The target is a peptidase C26 domain protein from Streptococcus.

Target sequence: MRQNKPILAICRGVQLVNVAFGGTLNQEIEGHWQGLPFGTSHSIETVDGSVVSKLFGKESQVNSVHRQSIKDLAPNFRVTAVDPRDQTVEAIESIDEHRIIGLQWHPEFLVNEEDGNLELFEYLLNEL

Starting nanobody, numbered sequentially along its chain: QVQLQESGGGLVQAGGSLRLSCAASGGTFNLDIMGWFRQAPGKEREFVAASIKQYGTTYYADSVRGRFTISRDNAKNTVYLEMNSLKPEDTAVYYCAARRLDFDGNIIRLLELFWGQGTQVTVSS

Co-folded model of the target and the binder:
Amino acid sequence: MRQNKPILAICRGVQLVNVAFGGTLNQEIEGHWQGLPFGTSHSIETVDGSVVSKLFGKESQVNSVHRQSIKDLAPNFRVTAVDPRDQTVEAIESIDEHRIIGLQWHPEFLVNEEDGNLELFEYLLNEL
Amino acid sequence: QVQLQESGGGLVQAGGSLRLSCAASGGTFNLDIMGWFRQAPGKEREFVAASIKQYGTTYYADSVRGRFTISRDNAKNTVYLEMNSLKPEDTAVYYCAARRLDFDGNIIRLLELFWGQGTQVTVSS
């Protein structure tokens, strides 16, 4: 019996998952490279009812160390967060049986911050 | 089959301290994330703290930050929860949890999740 294990894709991982399922990438974007991943550089706005909104709230601050982004999203995903400055896709989740959550930032480097970072560990220990 | 065994629970007065331990035995010992949840009577289970081996980092729920410290001994596959400045609202059954993860670069597959049987912590006022 085959089971789809839950997947968390981070930063380049979300881009790779999108391409693997038939999506495309913007090759050079601006405003999303802060150098080292420590501290935050921009906000995200999340989609109500999404896993990311439950974990991060309606709006959160994130880091950014990427020069590519999702352009065309693969059909089995939906966008669950964007950067409101330029509408860059910052989170996705699958709408089918694949059980995939993708985050364009690096939450693992924002640990011990008051907002948002607990959700990575809760996700990893929950049955989502 | 991996088994998680908690110990160190008990009765303590408010302001006191306890140290919980959770030892993993049997089966595969590559438990990439280990942590603690708690459940008070009539309430849903809530996250307390976790430690991820891959990142070398620890995480805490807001209600315990500054009072509880999680640590792990990877050689013993054991995670600890040092609880200080205990309050009556910390009264709960504390469960150890652990999950195997498969890291393929920035893609993380969430594998088996294991739970302990729980240890009672009671904080009297």
């Amino acid at each position: 019996m085959r089971q789809n294990k839950p997947i968390l894709a981070i930063c380049r991982g979300v881009q790779l998952v999108n391409v693997a399922f038939g999506g495309t990438l913007n090759q050079e974007i601006e405003g999303h490279w802060q150098g080292l991943p420590f501290g935050t550089s921009h906000s995200i706005e999340t989609v109500d009812g999404s896993v990311v909104s439950k974990l991060f709230g309606k709006e959160s601050q994130v880091n950014s160390v990427h020069r590519q982004s999702i352009k065309d999203l693969a059909p089995n995903f939906r966008v669950t967060a964007v950067d409101p400055r330029d509408q860059t896709v910052e989170a996705i989740e699958s709408i089918d049986e694949h059980r995939i959550i993708g985050l364009q930032w690096h939450p693992e480097f924002l640990v011990n911050e008051e907002d948002g970072n607990l959700e990575l560990f809760e996700y990893l220990l929950n049955e989502l | 089959q991996v088994q998680l065994q908690e110990s160190g629970g008990g009765l303590v007065q408010a302001g006191g301290s306890l140290r919980l331990s959770c030892a993993a035995s049997g089966g595969t010992f590559n438990l990439d994330i280990m942590g603690w949840f708690r459940q008070a009577p009539g309430k849903e289970r809530e996250f307390v703290a976790a430690s991820i081996k891959q990142y070398g980092t620890t995480y805490y729920a807001d209600s315990v930050r500054g009072r509880f410290t999680i640590s792990r001994d990877n050689a013993k596959n054991t995670v600890y929860l040092e609880m200080n400045s205990l309050k009556p609202e910390d009264t709960a059954v504390y469960y150890c949890a652990a999950r195997r993860l498969d890291f393929d670069g920035n893609i993380i597959r969430l594998l088996e999740l294991f739970w302990g049987q729980g240890t009672q912590v009671t904080v009297s006022s």

All structures and binding changes here are computed predictions, not observations.

## Positions 50, 57 and 110

In CDR2, the binder's A50 touches target F121 and T57 touches target V111. In CDR3, L110 makes a backbone hydrogen bond with target P6 and rests against P6, Y123 and L124. How do A50W, T57R and L110M affect recognition?

Predicted recognition suffers badly, and the mutant cannot be placed reliably. Tryptophan and arginine may crowd sites that held small residues. The starting sequence remains our working design.

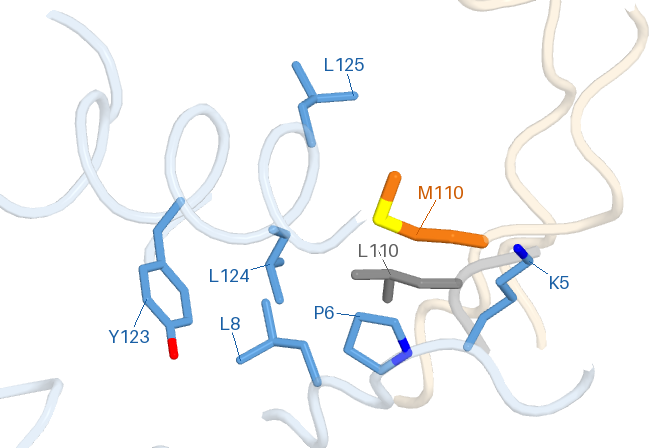
Binder L110M near target P6, Y123 and L124, with the old side chain gray, the new one orange and target residues blue. Each close-up shows one of several predicted models, with close polar atoms joined by dashes; some don't hold up in repeat predictions, and the text doesn't count them.

## Positions 50, 106 and 110

The binder's N106 pairs backbone to backbone with target I10, while A50 and L110 meet the target's F121 and L124, respectively. Is binding better after A50R, N106L and L110W?

No, it is predicted to be much worse, with no dependable arrangement. Burying arginine against a phenylalanine could be costly, as could the bulk of tryptophan.

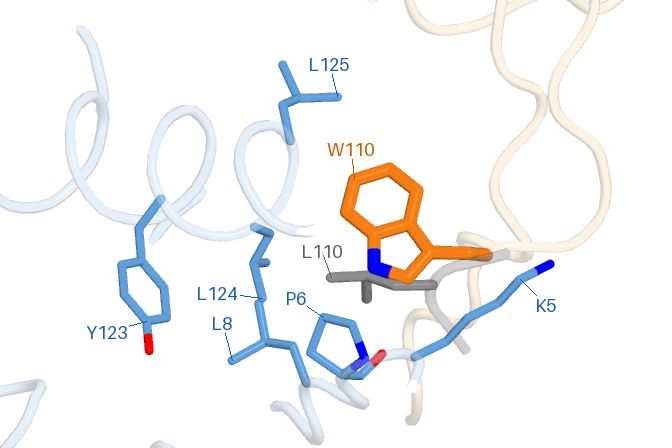
Binder L110W near target P6, Y123 and L124.

## Positions 55 and 108

The binder's Y55, in CDR2, leans on target E108, and its I108 meets target L8 through both backbone and side chain. Do Y55H and I108L loosen the hold?

Yes, the modelled hold is greatly reduced, and the binder's position becomes uncertain. The contacts do not explain so large a loss from such modest changes.

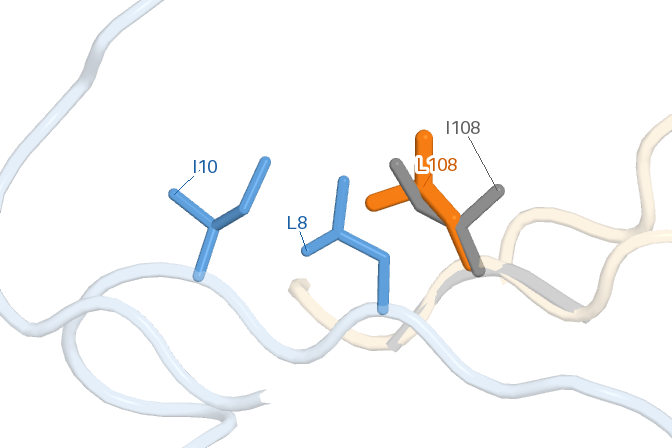
Binder I108L beside target L8 and I10.

## Two hydrophobic residues in CDR3

The binder's L101 touches target L124, and I107 lies against G13 and V17 on a target helix. What happens with L101F and I107L?

Computed binding gets far weaker, and no clear complex emerges. Both residues stay hydrophobic, so shape may matter here.

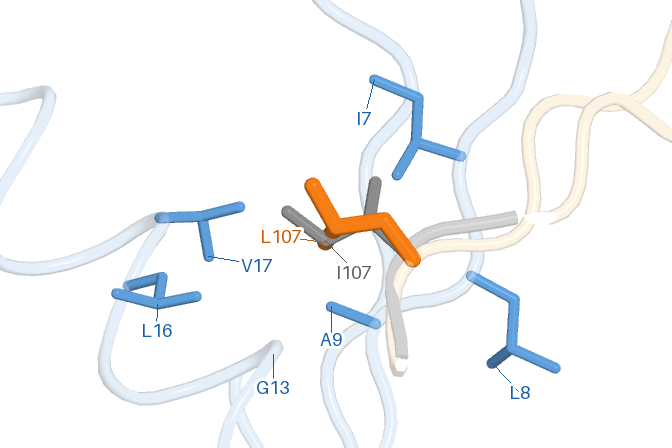
Binder I107L near target G13 and V17.

## Positions 59 and 107

In CDR2, the binder's Y59 covers target V111, N117 and F121, while I107 sits on target G13 and V17. What do Y59L and I107R do to recognition?

It falls sharply in the prediction, leaving no trustworthy placement. Losing a broad ring and bringing charge to a nonpolar patch could each contribute.

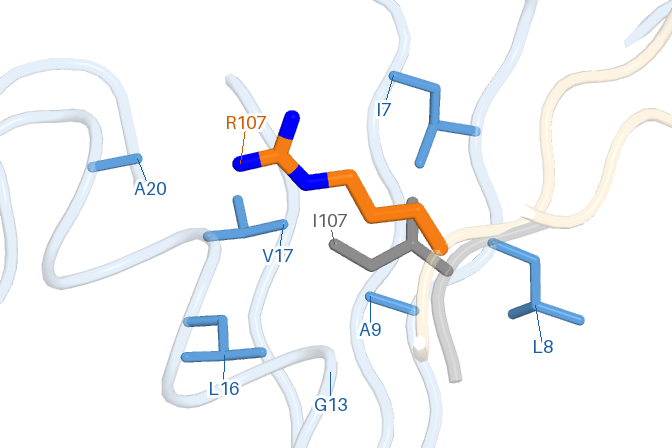
Binder I107R, overlaid on the earlier pose, near target G13 and V17.

## Positions 55 and 106

Again the binder's Y55 touches target E108, and N106 bonds to the backbone of target I10. Do Y55R and N106Q give better binding?

No, the prediction is far worse, and the docking is unresolved. Arginine might seem a natural partner for glutamate, but perhaps the tyrosine ring matters more.

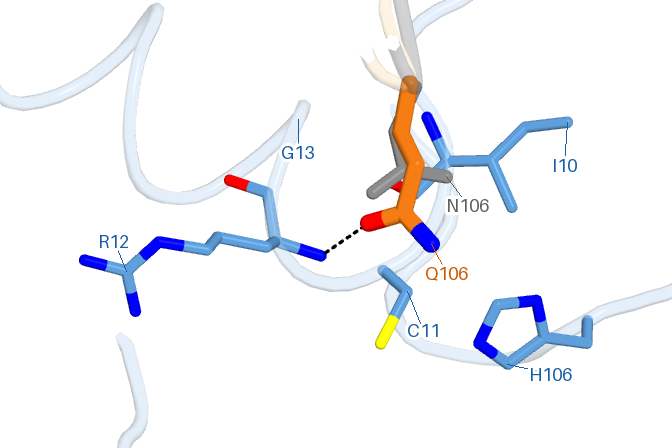
Binder N106Q near target I10 and R12.

## Positions 59 and 99

The binder's R99, in CDR3, hydrogen-bonds to the backbone of target L124 and N126, while Y59 lies over target V111, N117 and F121. Do Y59R and R99L reduce the hold?

Yes, severely, according to the computation, which finds no convincing fit. Leucine's side chain cannot donate hydrogen bonds, and arginine probably suits the largely hydrophobic patch poorly.

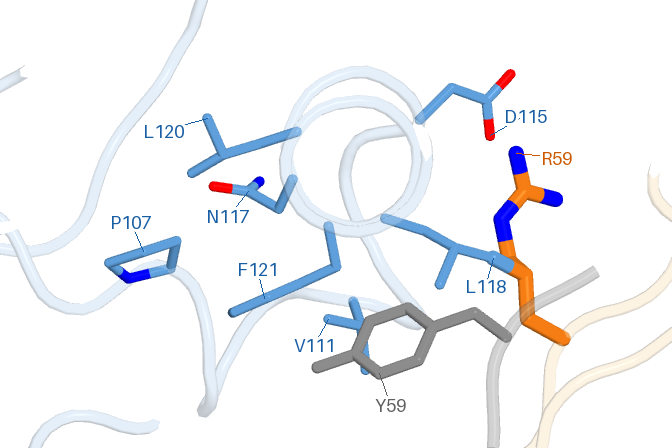
Binder Y59R near target V111, N117 and F121.

## Positions 99 and 101

The binder's R99 and L101 both reach target L124, by a hydrogen bond and a nonpolar contact respectively. What if we choose R99K and L101G?

Expected binding drops steeply, with no settled orientation. Lysine keeps the charge but may not bridge backbone oxygens as arginine can, and glycine removes a side chain altogether.

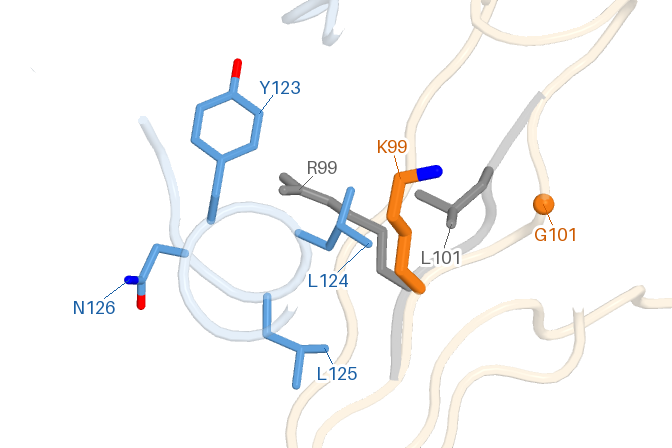
Binder R99K and L101G, overlaid on the earlier pose, near target L124 and N126.

## A change in each CDR

The binder's I33, in CDR1, touches target F121, L124 and L125. Y59 covers target V111, N117 and F121, and N106 pairs with target I10. How does recognition respond to I33L, Y59W and N106E?

Predicted recognition improves, and this mutant becomes the working design. L33 keeps L124 and L125 but leaves F121, and W59 trades N117 for L118. E106 retains the pairing and adds a hydrogen bond to the backbone of target R12, whose positive charge may welcome an acid. No mutation can be credited alone.

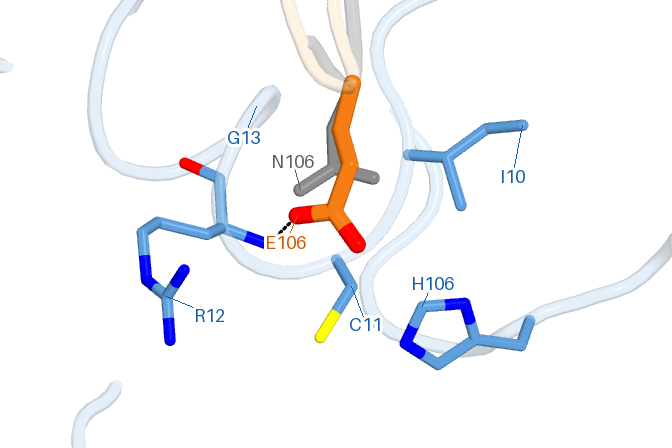
Binder N106E near target I10 and R12.

## The far end of CDR3

The binder's I108 and L110 pair with target L8 and P6. L110 also touches target I7, L124 and L128, and L113 lies along target L125 to E127. Is binding better with I108V, L110H and L113I?

No, modelled binding is much worse, and the complex is poorly defined. Polar histidine may be unwelcome among those leucines.

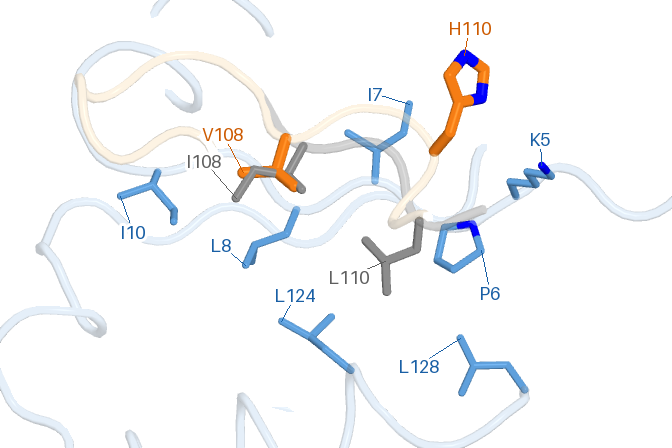
Binder L110H and I108V near target P6, L8, L124 and L128.

## Positions 99 and 111

The binder's R99 still bonds to the backbone of target L124 and N126, and L111 rests on target K5. Do R99N and L111H weaken the grip?

Yes, the predicted grip is far weaker, with no reliable docking. Asparagine can donate hydrogen bonds but may be too short to make these.

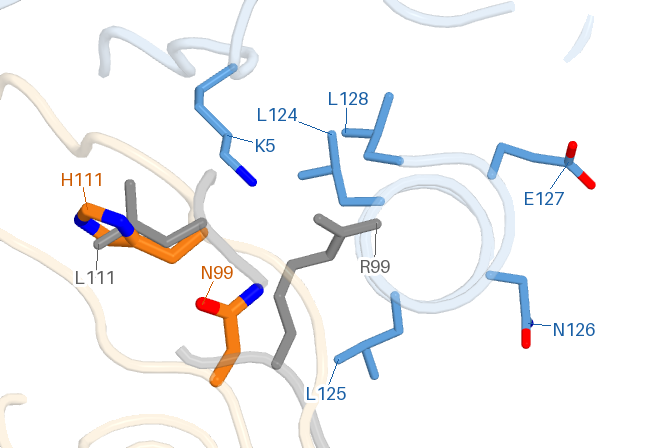
Binder R99N and L111H near target K5, L124 and N126.

## Positions 35 and 111

In CDR1, the binder's G35 only grazes target L125, while L111 touches target K5. What follows from G35L and L111F?

Computed binding weakens greatly, and the binder has no clear resting place. There may be little room for a side chain at 35.

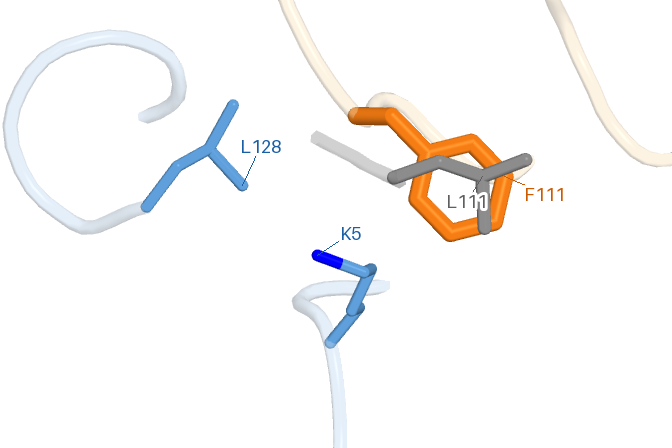
Binder L111F near target K5 and L128.

## Positions 29, 30 and 109

The binder's F29 and N30, in CDR1, make no lasting contact with the target, while R109 lies against target I7. What is the effect of F29D, N30G and R109I?

Recognition is predicted to improve, so all three join the working design. D29 and G30 still make no steady contact, and I109 now touches target K5. Removing a positive charge near that lysine may help, as may isoleucine's preference for an extended backbone, though the CDR1 mutations could contribute indirectly.

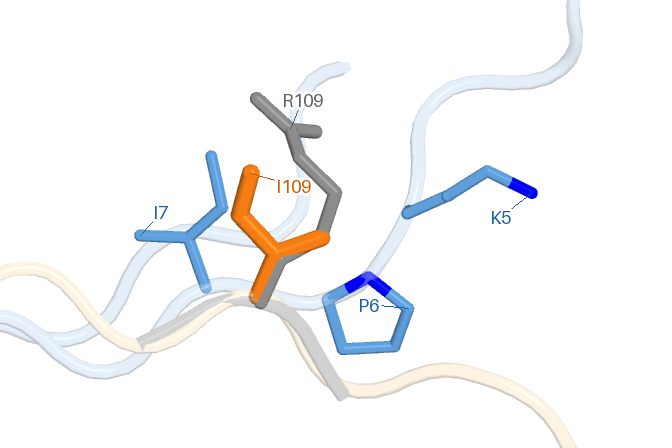
Binder R109I beside target K5, P6 and I7.

## Positions 108, 110 and 113

The binder's I108 meets target L8, L110 nestles among target P6, I7, L124 and L128, and L113 touches target L125 and N126. Do I108Y, L110D and L113T improve binding?

No, the prediction is far worse and offers no credible arrangement. Burying aspartate in that hydrophobic cluster is one plausible cause.

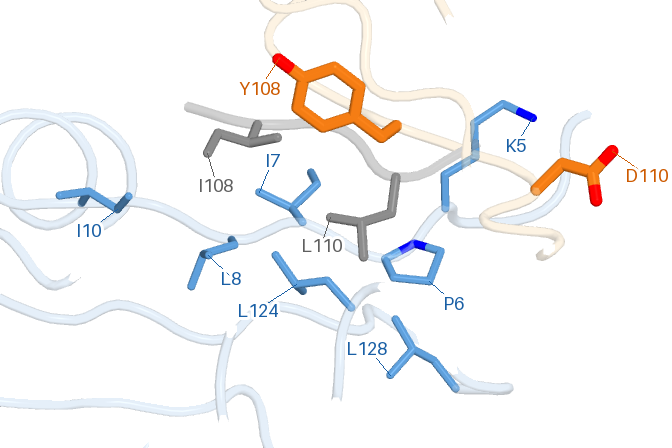
Binder L110D and I108Y, overlaid on the earlier pose, near target P6, L8 and L124.

## Positions 33, 106 and 108

The binder's L33 touches target L124 and L125, E106 engages target I10 and R12, and I108 pairs with target L8. Do L33I, E106Q and I108L reduce the hold?

Yes, the modelled hold is reduced, so none is kept. I33 touches the same leucines, and L108 additionally reaches target I10. Q106 keeps the hydrogen bonds but no longer lies against R12, and its lost charge may explain the decline. Since Q106 and L108 can both dock, suspicion for their earlier setbacks shifts toward the mutations at 55.

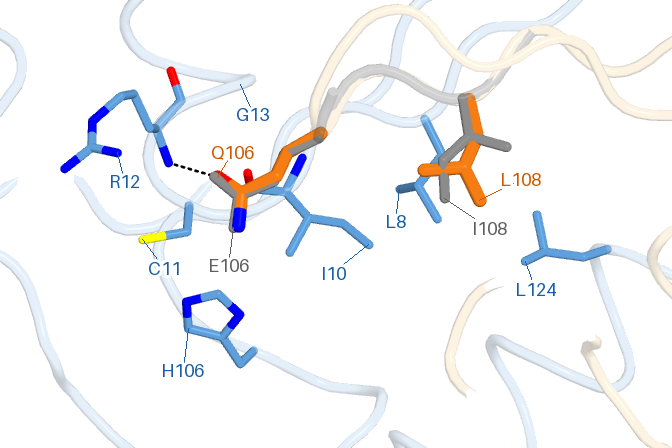
Binder E106Q and I108L near target L8, I10 and R12.

## Positions 35 and 107

The binder's G35 brushes target L125, and I107 sits on target G13 and V17. What happens with G35N and I107T?

Predicted binding gets far weaker, and the binder docks differently. N35 hydrogen-bonds to the backbone of target A20, while T107 touches target Q68. Crowding at 35 or lost hydrophobic surface at 107 may disfavor the original placement.

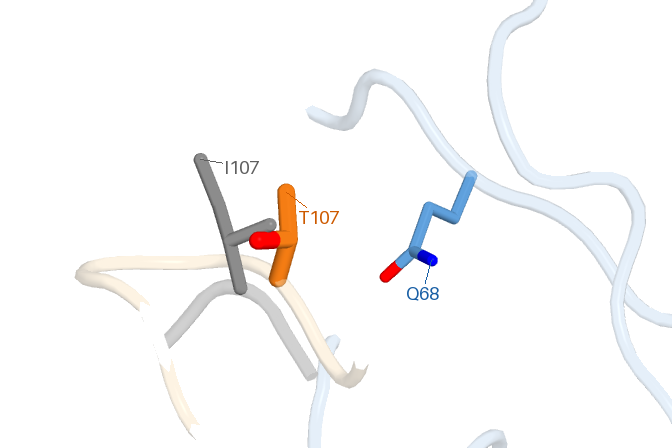
Binder I107T near target Q68, with the old binder overlaid on the new pose.

## Two sites in CDR2

The binder's A50 now only skims target L125, and W59 covers target V111, L118 and F121. How do A50P and W59F change recognition?

It improves in the prediction, giving a new working design. P50 meets target F121, and F59 adds target L110 and N117 to the tryptophan's contacts. The binder's framework F47 gains target F121 and L125, and its T57 bonds to the backbone of target E108. Together, compact proline and a smaller ring may let this face settle closer.

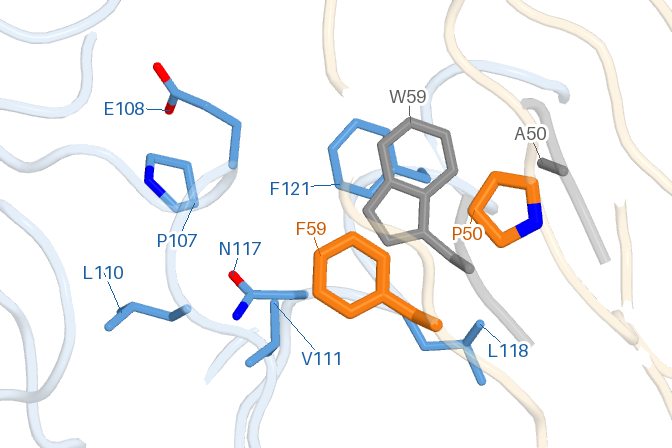
Binder W59F and A50P near target V111, L118 and F121.

## Positions 106 and 110

The binder's E106 now forms a salt bridge with target R12 alongside its hydrogen bonds, and L110 sits among target P6, L124 and L128. Is binding better after E106R and L110E?

No, it is expected to be much worse, with no secure placement. Arginine probably repels R12, while glutamate would bury a charge.

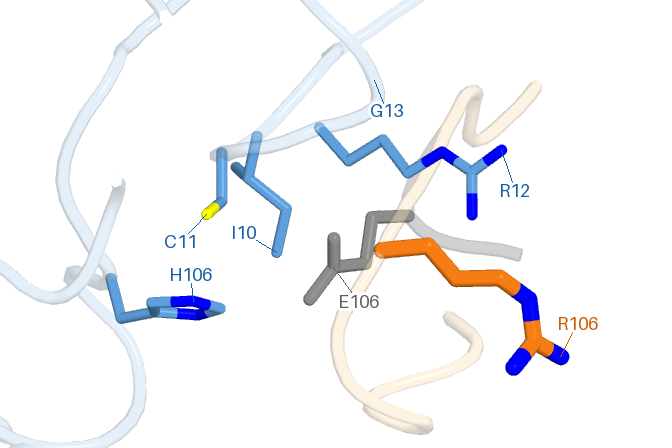
Binder E106R near target I10 and R12.

## What this target wants

The best design carries F29D, N30G, I33L, A50P, Y59F, N106E and R109I. It is predicted to bind far better than the start, with a confidently modelled interface.

Its sequence: QVQLQESGGGLVQAGGSLRLSCAASGGTDGLDLMGWFRQAPGKEREFVAPSIKQYGTTFYADSVRGRFTISRDNAKNTVYLEMNSLKPEDTAVYYCAARRLDFDGEIIILLELFWGQGTQVTVSS

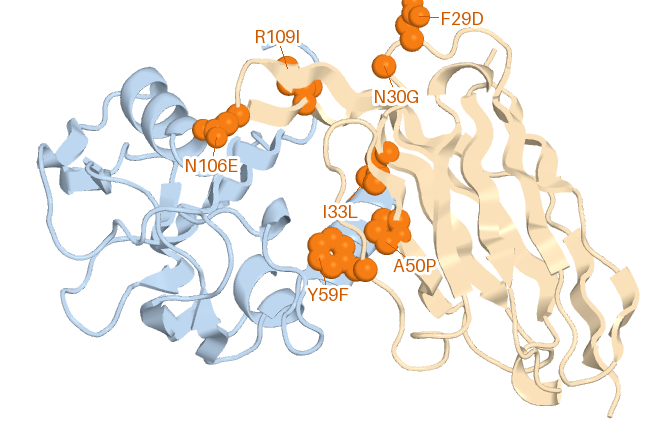
The final complex, with the target pale blue, the binder pale orange and the mutated side chains as orange spheres.

The predictions favor a CDR3 that pairs backbone to backbone with target P6, L8 and I10. On the binder, that stretch prefers an acid at 106, facing target R12, and aliphatic residues from 107 to 111. The binder's R99 supplies hydrogen bonds to the end of the target's last helix.

Against that helix, the predictions favor a hydrophobic face of binder L33, F37, F47, I52 and L113, with a compact residue at 50 and an aromatic ring at 59. They argue for keeping the binder's G35, Y55 and R99, and against bulk at 50, positive charge at 106, or polar residues at 107 and 110. Because the mutations always came in groups, each preference remains an inference.